This binder is a small helical protein of 94 residues. Its target is a cytoplasmic protein from candidate division WOR-3 bacterium, and the sequence shown may be only one domain of it.

Target sequence: MKKVALFTFNTDPVAFAHALLNAIEMRAKGWDAKVVIEGDSVKFVSLLRNETKPFADVWRRARDTGAIDCVCKACARKAGVEPAAIEQDLMLCSEMNGHPSMARFMEQGYEVVVV

Starting binder sequence: GILDELREAAQEIARANNGGRDVPPVTKEVVESYIEFLASLSKEEKEKYLEERPNGFISQFLRRILEKAKDDVEEKAENPELGKKLRKILDALQ

A model of the two together, with the target as the first chain:
Amino acid sequence: MKKVALFTFNTDPVAFAHALLNAIEMRAKGWDAKVVIEGDSVKFVSLLRNETKPFADVWRRARDTGAIDCVCKACARKAGVEPAAIEQDLMLCSEMNGHPSMARFMEQGYEVVVV
Amino acid sequence: GILDELREAAQEIARANNGGRDVPPVTKEVVESYIEFLASLSKEEKEKYLEERPNGFISQFLRRILEKAKDDVEEKAENPELGKKLRKILDALQ
């Protein structure tokens, strides 16, 4: 059983959408795949609530399938998107100086992929 | 303190919502963000969460606040700002 944690940093909406699409596919294959949203890519948590935006449907699918593990608390606070994350029932993570820990995933047997 | 109790409650909710599997640790800072969010909501907005998303994280956490935070919440809170936010949440739903 493959375990994959995709950490998103990229601010290109196409790159972000492909991280989500791959996580959805991996989960459909029965893998333990999850997405951790970091850096300036946290902006998409707010932006993609607008169903008219490109890839809003991919964002909805990723949320509905449970693919989103958490959103970086420090990054979300800096970008002003904490309320958007919370209202969408997304978890915030901050266990490593306000950020998610890649090491925790590696210790739990995940392959970490940075996008 | 009450923040510690609410952190533990939030962690329980997160684990239960993920089928008992491992979830990210819920830190005190994260709990403060949830409390801040709830304190910013109107009564009607809180009621809407409870009605429309009764099993969602926010609704479950709000119910744990209502259960654990009582008339002495400002006395039990680890700092005055936390106590004020919790009081605001409680007073809105009277």
């Amino acid at each position: 059983m493959k375990k994959v944690a995709l950490f998103t940093f990229n601010t290109d909406p196409v790159a972000f959408a492909h991280a989500l699409l791959n996580a959805i596919e991996m989960r459909a294959k029965g893998w333990d795949a999850k997405v951790v949203i970091e850096g300036d890519s946290v902006k998409f948590v707010s932006l993609l609530r607008n169903e008219t935006k490109p890839f809003a449907d991919v964002w909805r699918r990723a949320r509905d399938t449970g693919a989103i593990d958490c959103v970086c608390k420090a990054c979300a606070r800096k970008a002003g998107v904490e309320p958007a994350a919370i209202e969408q029932d997304l978890m915030l993570c901050s266990e490593m100086n306000g950020h998610p820990s890649m090491a925790r995933f590696m210790e739990q047997g995940y392959e970490v992929v940075v996008v | 303190g009450i923040l510690d109790e609410l952190r533990e409650a939030a962690q329980e909710i997160a684990r239960a919502n993920n089928g008992g599997r491992d979830v990210p640790p819920v830190t005190k800072e994260v709990v403060e963000s949830y409390i801040e969010f709830l304190a910013s909501l109107s009564k009607e907005e809180k009621e809407k969460y409870l009605e429309e998303r009764p099993n969602g994280f926010i609704s479950q956490f709000l119910r744990r606040i209502l259960e654990k935070a009582k008339d002495d919440v400002e006395e039990k809170a680890e700092n005055p700002e936390l106590g004020k936010k919790l009081r605001k949440i409680l007073d809105a739903l009277q």

Every structure and every verdict on binding here is computed; none has been measured in a laboratory.

In its modelled pose, the starting design lays its second helix against the target. On one side of that helix, the binder's Phe37 rests on the target's Pro83, Ile86 and Glu87, while Glu36 pairs with the target's Arg77. The loop before the helix places Pro24, Pro25 and Thr27 near the target's Cys70, Ser94, Glu95 and Arg104. Farther along the binder, Arg53 reaches the target's Glu87 and Asp89, and Phe57 and Ala14 meet its Met91. Each trial below makes a swap in the incumbent, the best design so far, which at first is this starting design.

## Trial 1: R53Y

Arg53 sits in a binder loop, where its side chain hydrogen-bonds to the backbone of the target's Glu87 and forms a salt bridge with Asp89. Is it true, as a colleague thinks, that the R53Y variant binds the target more poorly than the incumbent?

Yes, the colleague is right, as far as the prediction goes: binding is expected to be weaker. Tyr53 finds no steady partner on the target. The likely reason is the lost positive charge beside an acidic patch. The starting design remains the incumbent.

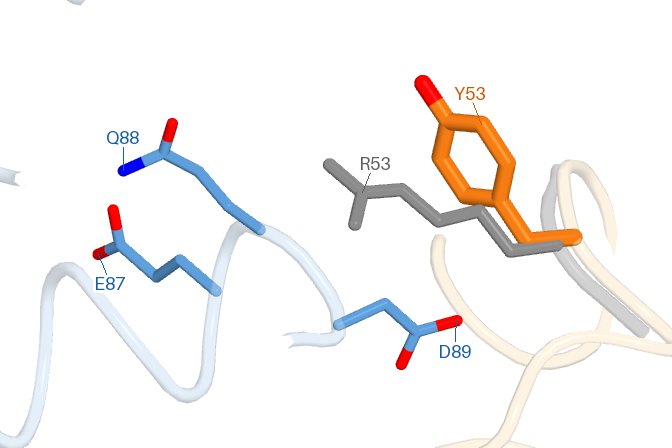
R53Y in close-up, with the old side chain gray, the new one orange and the target's Glu87, Gln88 and Asp89 blue. Only one of the repeated predictions is pictured each time, with dashes for its possible hydrogen bonds; some don't hold up in repeat predictions, and the text doesn't count them.

## Trial 2: R53K

The same arginine, with the same contacts to Glu87 and Asp89, now becomes lysine. Does R53K reduce how well the binder holds onto the target?

No, the predicted hold is about the same. Lys53 makes only slight contact with Glu87, so the modelled contacts alone would not suggest parity. Perhaps keeping a positive charge near Glu87 and Asp89 is enough. The incumbent stays unchanged.

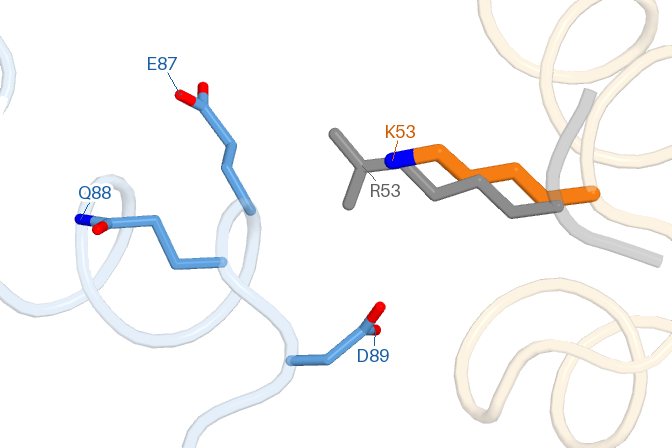
R53K in close-up, with the target's Glu87, Gln88 and Asp89.

## Trial 3: S33V

Ser33, on the binder's second helix, hydrogen-bonds to the target's Lys73 and Glu82. Up, down or flat: how does the S33V variant affect binding?

Down, by prediction. Val33 rests against Glu82 and Leu92 instead, and both hydrogen bonds are gone. Valine's side chain cannot hydrogen-bond, which probably makes it a poor match for two charged neighbors. The incumbent keeps Ser33.

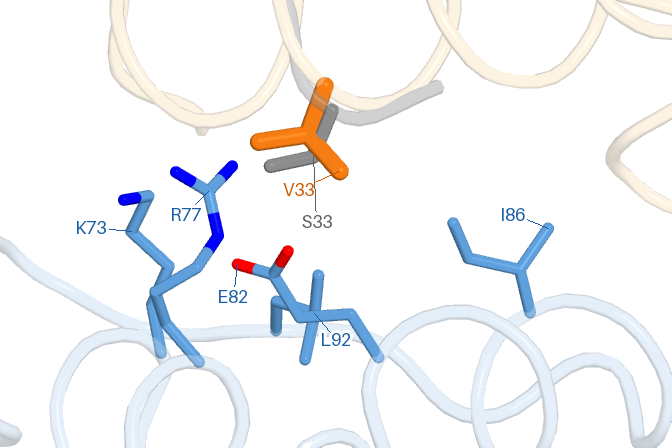
S33V in close-up, with the target's Lys73, Arg77, Glu82, Ile86 and Leu92.

## Trial 4: T27H

Thr27 lies in the loop just before the second helix and hydrogen-bonds to the target's Ser94. What does T27H do to the binder's recognition of the target?

Recognition is predicted to suffer. His27 leans on Glu95 and gives up the bond to Ser94. Nearby, the binder's Glu29 picks up a hydrogen bond to Ser94, but Pro25 loses its contact with Glu95. The bulkier ring may simply disturb a snug stretch of loop. The incumbent keeps Thr27.

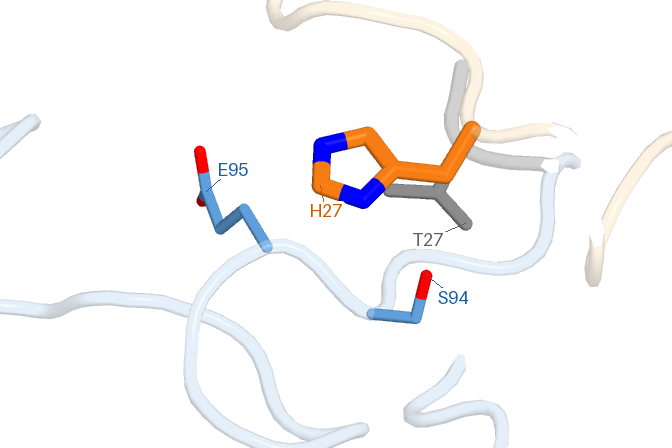
T27H in close-up, with the target's Ser94 and Glu95.

## Trial 5: F37Y

Phe37, on the second helix, packs against the target's Pro83, Ile86 and Glu87. Would a colleague be right to say that F37Y binds more poorly than the incumbent?

No, the variant is predicted to bind more strongly. Tyr37 touches the same three residues, so the contacts don't explain the gain. One possibility is that the added hydroxyl suits a site where greasy and charged residues meet. The design with Tyr37 becomes the incumbent.

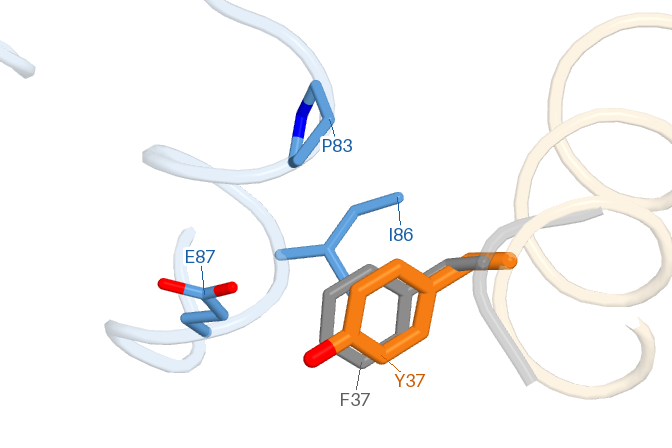
F37Y in close-up, with the target's Pro83, Ile86 and Glu87.

## Trial 6: P24V

Pro24, in the loop before the second helix, packs on the target's Asp69 and Cys70. Does P24V loosen the binder's hold?

No, the hold is predicted to be essentially unaffected. Val24 keeps Cys70, leaves Asp69, and adds Met91 and Cys93. Both side chains are nonpolar, which may be why one can stand in for the other here. The incumbent keeps Pro24.

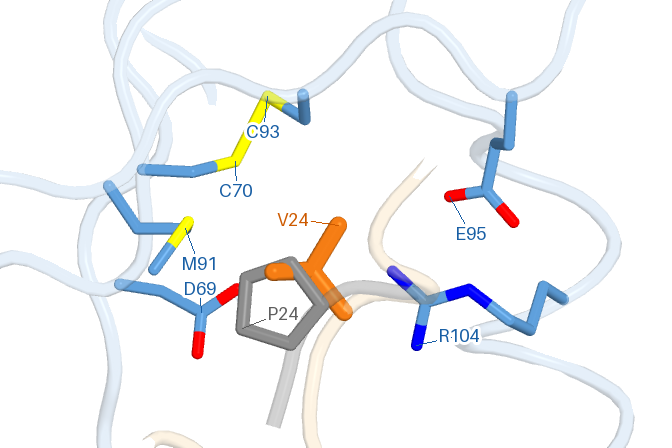
P24V in close-up, with the target's Asp69, Cys70, Met91, Cys93, Glu95 and Arg104.

## Trial 7: A14V

Ala14, on the binder's first helix, packs on the target's Met91. Up, down or flat: where does A14V take binding?

Flat, according to the prediction. Val14 meets the same methionine. The slightly larger nonpolar side chain appears to be tolerated without adding anything noticeable. The incumbent keeps Ala14.

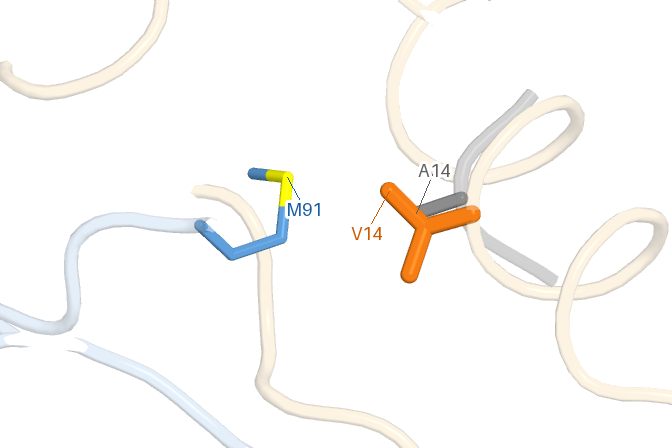
A14V in close-up, with the target's Met91.

## Trial 8: R53H

Position 53 comes up again. In the present incumbent, Arg53 hydrogen-bonds to the backbone of the target's Glu87. What would R53H do to recognition?

Recognition is predicted to suffer. His53, like Tyr53 before it, has no steady contact with the target. Histidine is shorter than arginine and mostly uncharged at neutral pH, so it is probably a weak substitute beside acidic residues. The incumbent keeps Arg53.

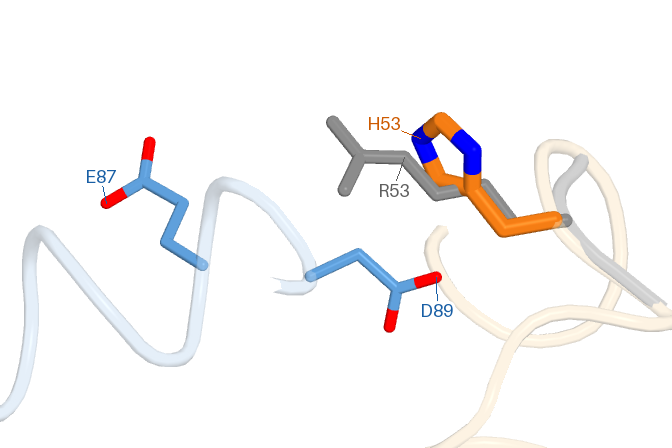
R53H in close-up, with the target's Glu87 and Asp89.

## Trial 9: P25N

Pro25, in the loop before the second helix, packs on the target's Glu95 and Arg104. Does the P25N variant bind more poorly than the incumbent, as a colleague might suspect?

Yes, the prediction sides with the colleague. Asn25 still packs on Glu95 and gains a hydrogen bond to it from its own backbone, but the contact with Arg104 disappears. The new bond evidently doesn't make up the difference, perhaps because the loop also loses proline's rigidity. The incumbent keeps Pro25.

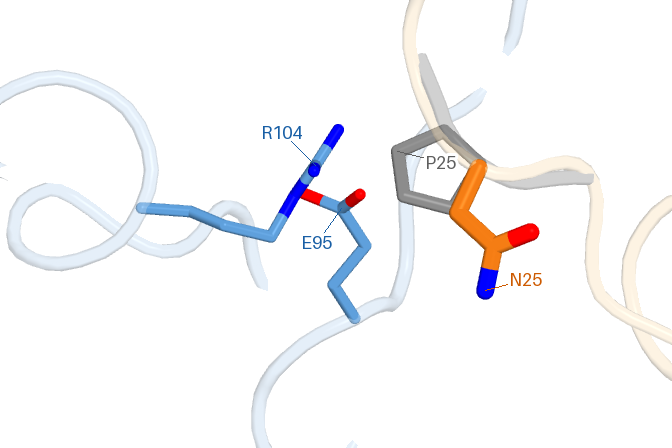
P25N in close-up, with the target's Glu95 and Arg104.

## Trial 10: E29R

Glu29, on the second helix, packs on the target's Lys73. Does E29R weaken the binder's grip?

Yes, the grip is predicted to weaken. Arg29 still lies against Lys73, but a negative side chain has been replaced by a positive one, so like charges now probably repel. The binder's Ser33 also loses a hydrogen bond to Arg77. The incumbent keeps Glu29.

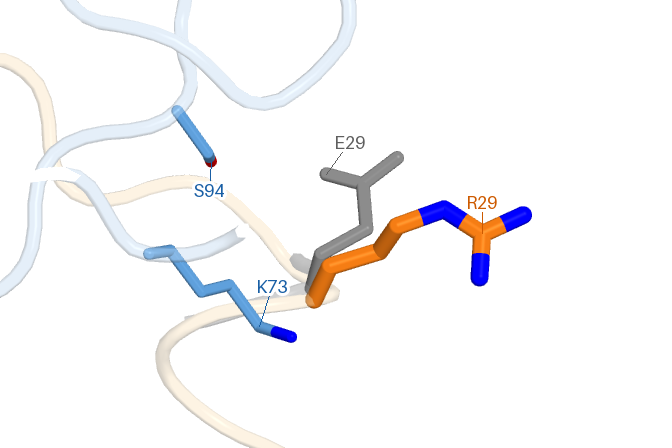
E29R in close-up, with the target's Lys73 and Ser94.

## Trial 11: V30D/I35V

Two swaps arrive together on the second helix. Val30 packs on the target's Leu92, while Ile35 has no steady contact with the target. Up, down or flat for V30D/I35V?

Up, by prediction. Asp30 stays against Leu92 and adds a hydrogen bond to Ser94; Val35 still touches nothing on the target. The binder's Tyr34 also gains contacts with Met91 and Leu92. The new polar bond may help, but this trial cannot divide the credit between the two swaps. The design carrying both becomes the incumbent.

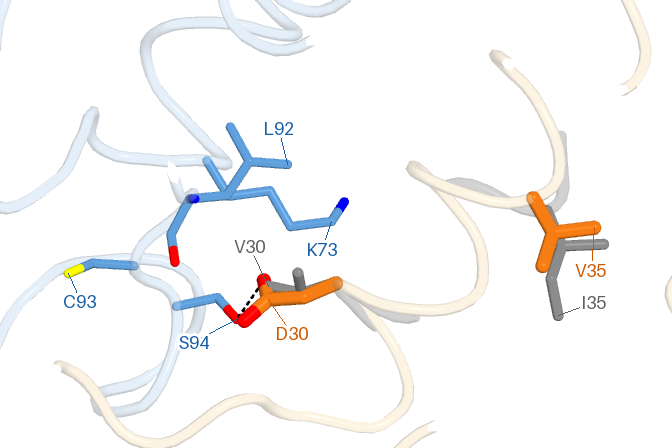
V30D/I35V in close-up, with the target's Lys73, Leu92, Cys93 and Ser94.

## Trial 12: Y37V

Tyr37, now part of the incumbent, packs on the target's Pro83, Ile86 and Glu87. How does Y37V affect recognition?

Recognition is predicted to suffer badly. Val37 keeps Pro83 and Ile86 but loses Glu87, and the whole modelled pose shifts. Valine is smaller and has no aromatic ring, so it likely leaves this contact underfilled. The incumbent keeps Tyr37.

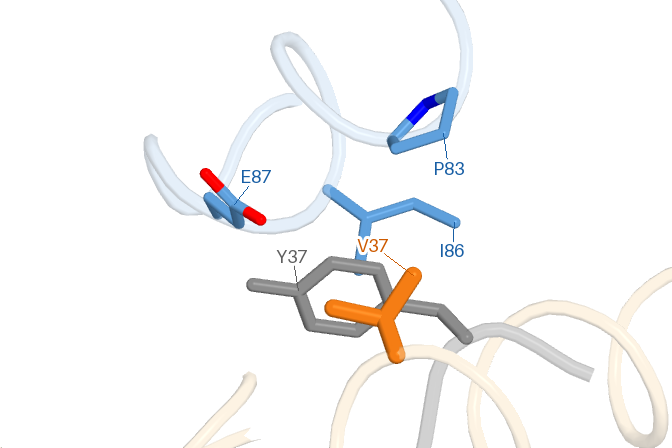
Y37V in close-up, with the target's Pro83, Ile86 and Glu87.

## Trial 13: D22S

Asp22, in the loop before the second helix, forms a salt bridge with the target's Lys3, packs on Gln108, and uses its backbone to hydrogen-bond to Lys34. Is D22S a poorer binder than the incumbent?

No, binding is predicted to be comparable. Ser22 gives up the salt bridge, keeps the backbone bond to Lys34, and hydrogen-bonds to Gln108. Those polar contacts may offset the lost charge pairing. The incumbent keeps Asp22.

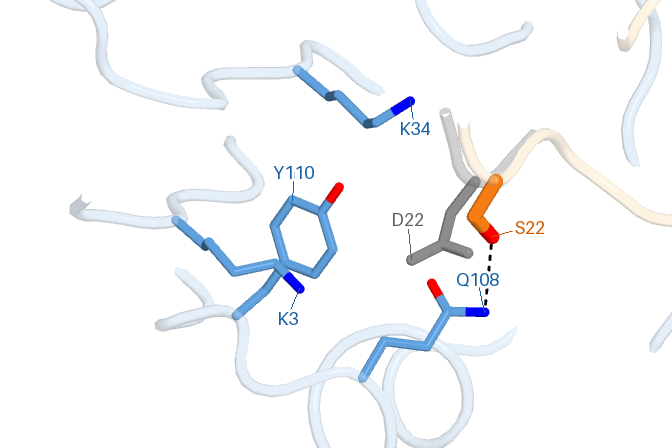
D22S in close-up, with the target's Lys3, Lys34, Gln108 and Tyr110.

## Trial 14: P24V

This swap returns in a changed setting, since the incumbent now has Tyr37, Asp30 and Val35. Pro24 packs on the target's Asp69, Cys70 and Cys93. Does P24V reduce the hold this time?

No, the predicted hold becomes firmer. Val24 keeps the two cysteines and leaves Asp69. Fewer contacts don't explain a gain, and why the same swap made little difference earlier is unclear; the altered surroundings may matter. The design with Val24 becomes the incumbent.

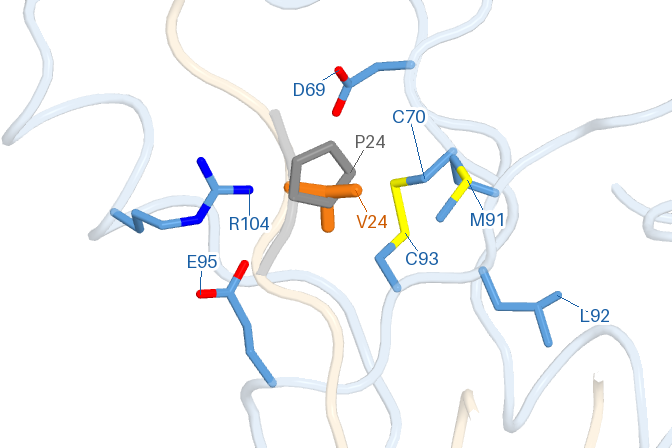
P24V in close-up, with the target's Asp69, Cys70, Met91, Leu92, Cys93, Glu95 and Arg104.

## Trial 15: D30M

Asp30 packs on the target's Leu92 and hydrogen-bonds to Ser94. Up, down or flat for D30M?

Down, and by a large predicted margin. Met30 lies against Leu92, Cys93 and Ser94, so it touches more residues, yet it cannot replace the hydrogen bond. Losing that polar group is the likeliest cost. The incumbent keeps Asp30.

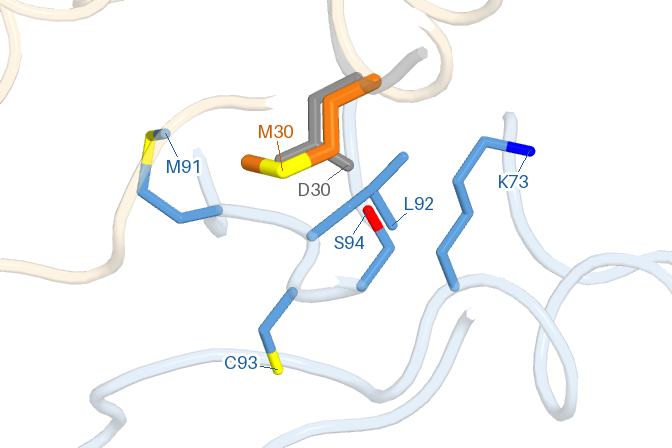
D30M in close-up, with the target's Lys73, Met91, Leu92, Cys93 and Ser94.

## Trial 16: V73P

Val73 sits in a binder loop with no steady contact with the target. What does V73P do to recognition?

Recognition is predicted to look much the same. Pro73 also touches nothing on the target, which fits a position away from the interface. The incumbent keeps Val73.

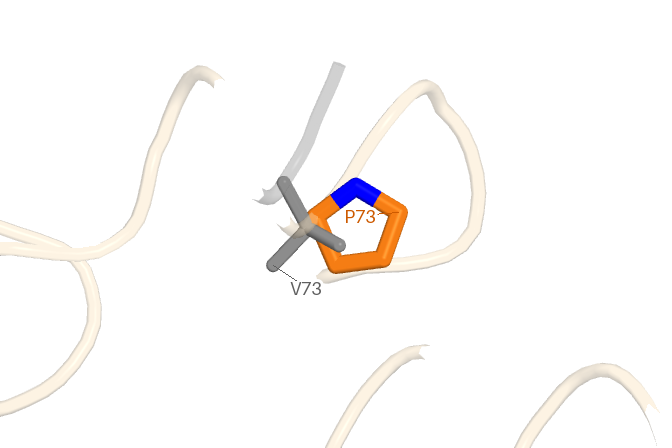
V73P in close-up, with no target residue close enough to be drawn.

## Trial 17: V24W

Val24 packs on the target's Cys70 and Cys93. Would a colleague be right that V24W binds more poorly than the incumbent?

Yes, and the predicted loss is large. With Trp24, the model no longer settles on a trustworthy placement, so its contacts can't be read. Tryptophan is far larger than valine and may not fit here. The incumbent keeps Val24.

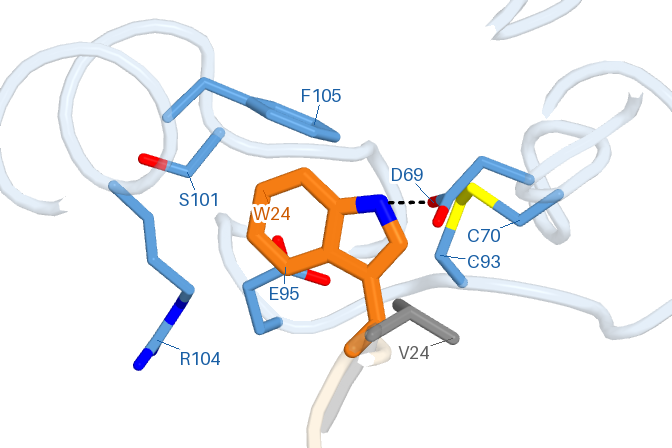
V24W in close-up, with the target's Asp69, Cys70, Cys93, Glu95, Ser101, Arg104 and Phe105.

## Trial 18: Y49R

Tyr49, on the binder's third helix, hydrogen-bonds through its side chain to the backbone of the target's Glu87. Does Y49R reduce the hold?

No, the hold is predicted to become firmer. Arg49 keeps that bond, packs on Glu87, and adds a salt bridge with Asp89. The binder's Arg53 loses its own bond to Glu87 and comes near the target's Arg63, but the new charge pairing probably outweighs this. The design with Arg49 becomes the incumbent.

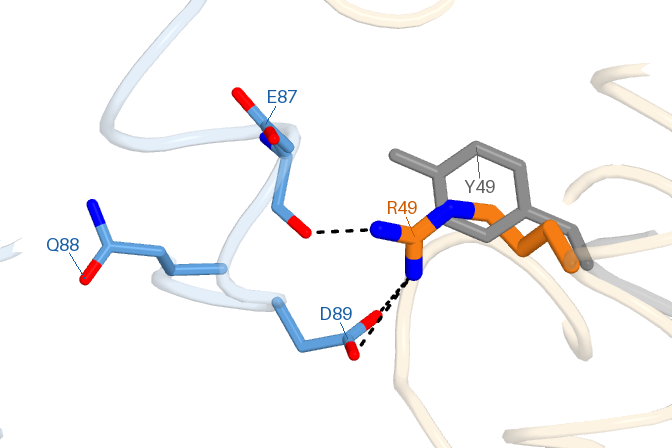
Y49R in close-up, with the target's Glu87, Gln88 and Asp89.

## The final design

The overall best is this last incumbent, carrying F37Y, V30D/I35V, P24V and Y49R. It is predicted to bind far better than the starting design, with a confidently modelled interface.

Final binder sequence: GILDELREAAQEIARANNGGRDVVPVTKEDVESYVEYLASLSKEEKEKRLEERPNGFISQFLRRILEKAKDDVEEKAENPELGKKLRKILDALQ

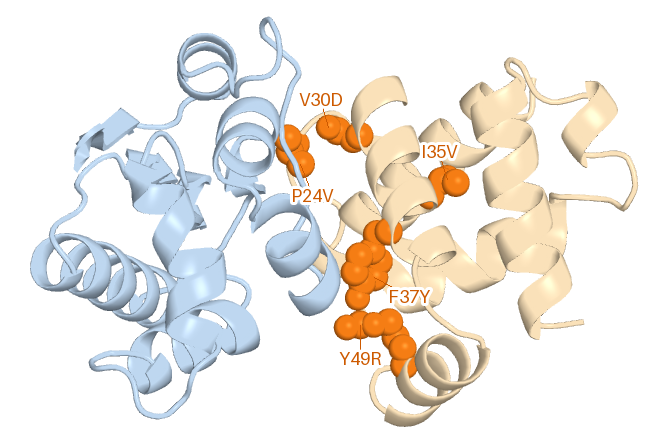
The whole final complex, with the target pale blue, the binder pale orange, and the side chains that differ from the start shown as orange spheres.

## What this target wants from a binder

The predictions favor an aromatic side chain at position 37, against the target's Pro83, Ile86 and Glu87: tyrosine over phenylalanine, and either over valine. Near the acidic Glu87 and Asp89, they favor positive charge: arginine over tyrosine at 49, and arginine or lysine over tyrosine or histidine at 53.

Along the second helix, small or acidic polar residues do well. Ser33 suits the target's Lys73 and Glu82 better than valine does, and Glu29 suits Lys73 better than arginine. Asp30, beside Leu92 and Ser94, is strongly favored over methionine, though its advantage over the original valine was seen only together with I35V.

In the loop before that helix, position 24 wants a modest nonpolar side chain near Cys70 and Cys93. Valine did as well as proline or better, depending on the setting, while tryptophan did far worse. Pro25 and Thr27 are best left alone, given the losses with asparagine and histidine. Positions 14, 22 and 73 tolerated the single swap tried at each.

What to avoid, then, is positive charge facing Lys73, purely greasy side chains where Ser33 and Asp30 make hydrogen bonds, and great bulk at position 24. More contacts did not always mean stronger predicted binding; the kind of side chain often mattered more.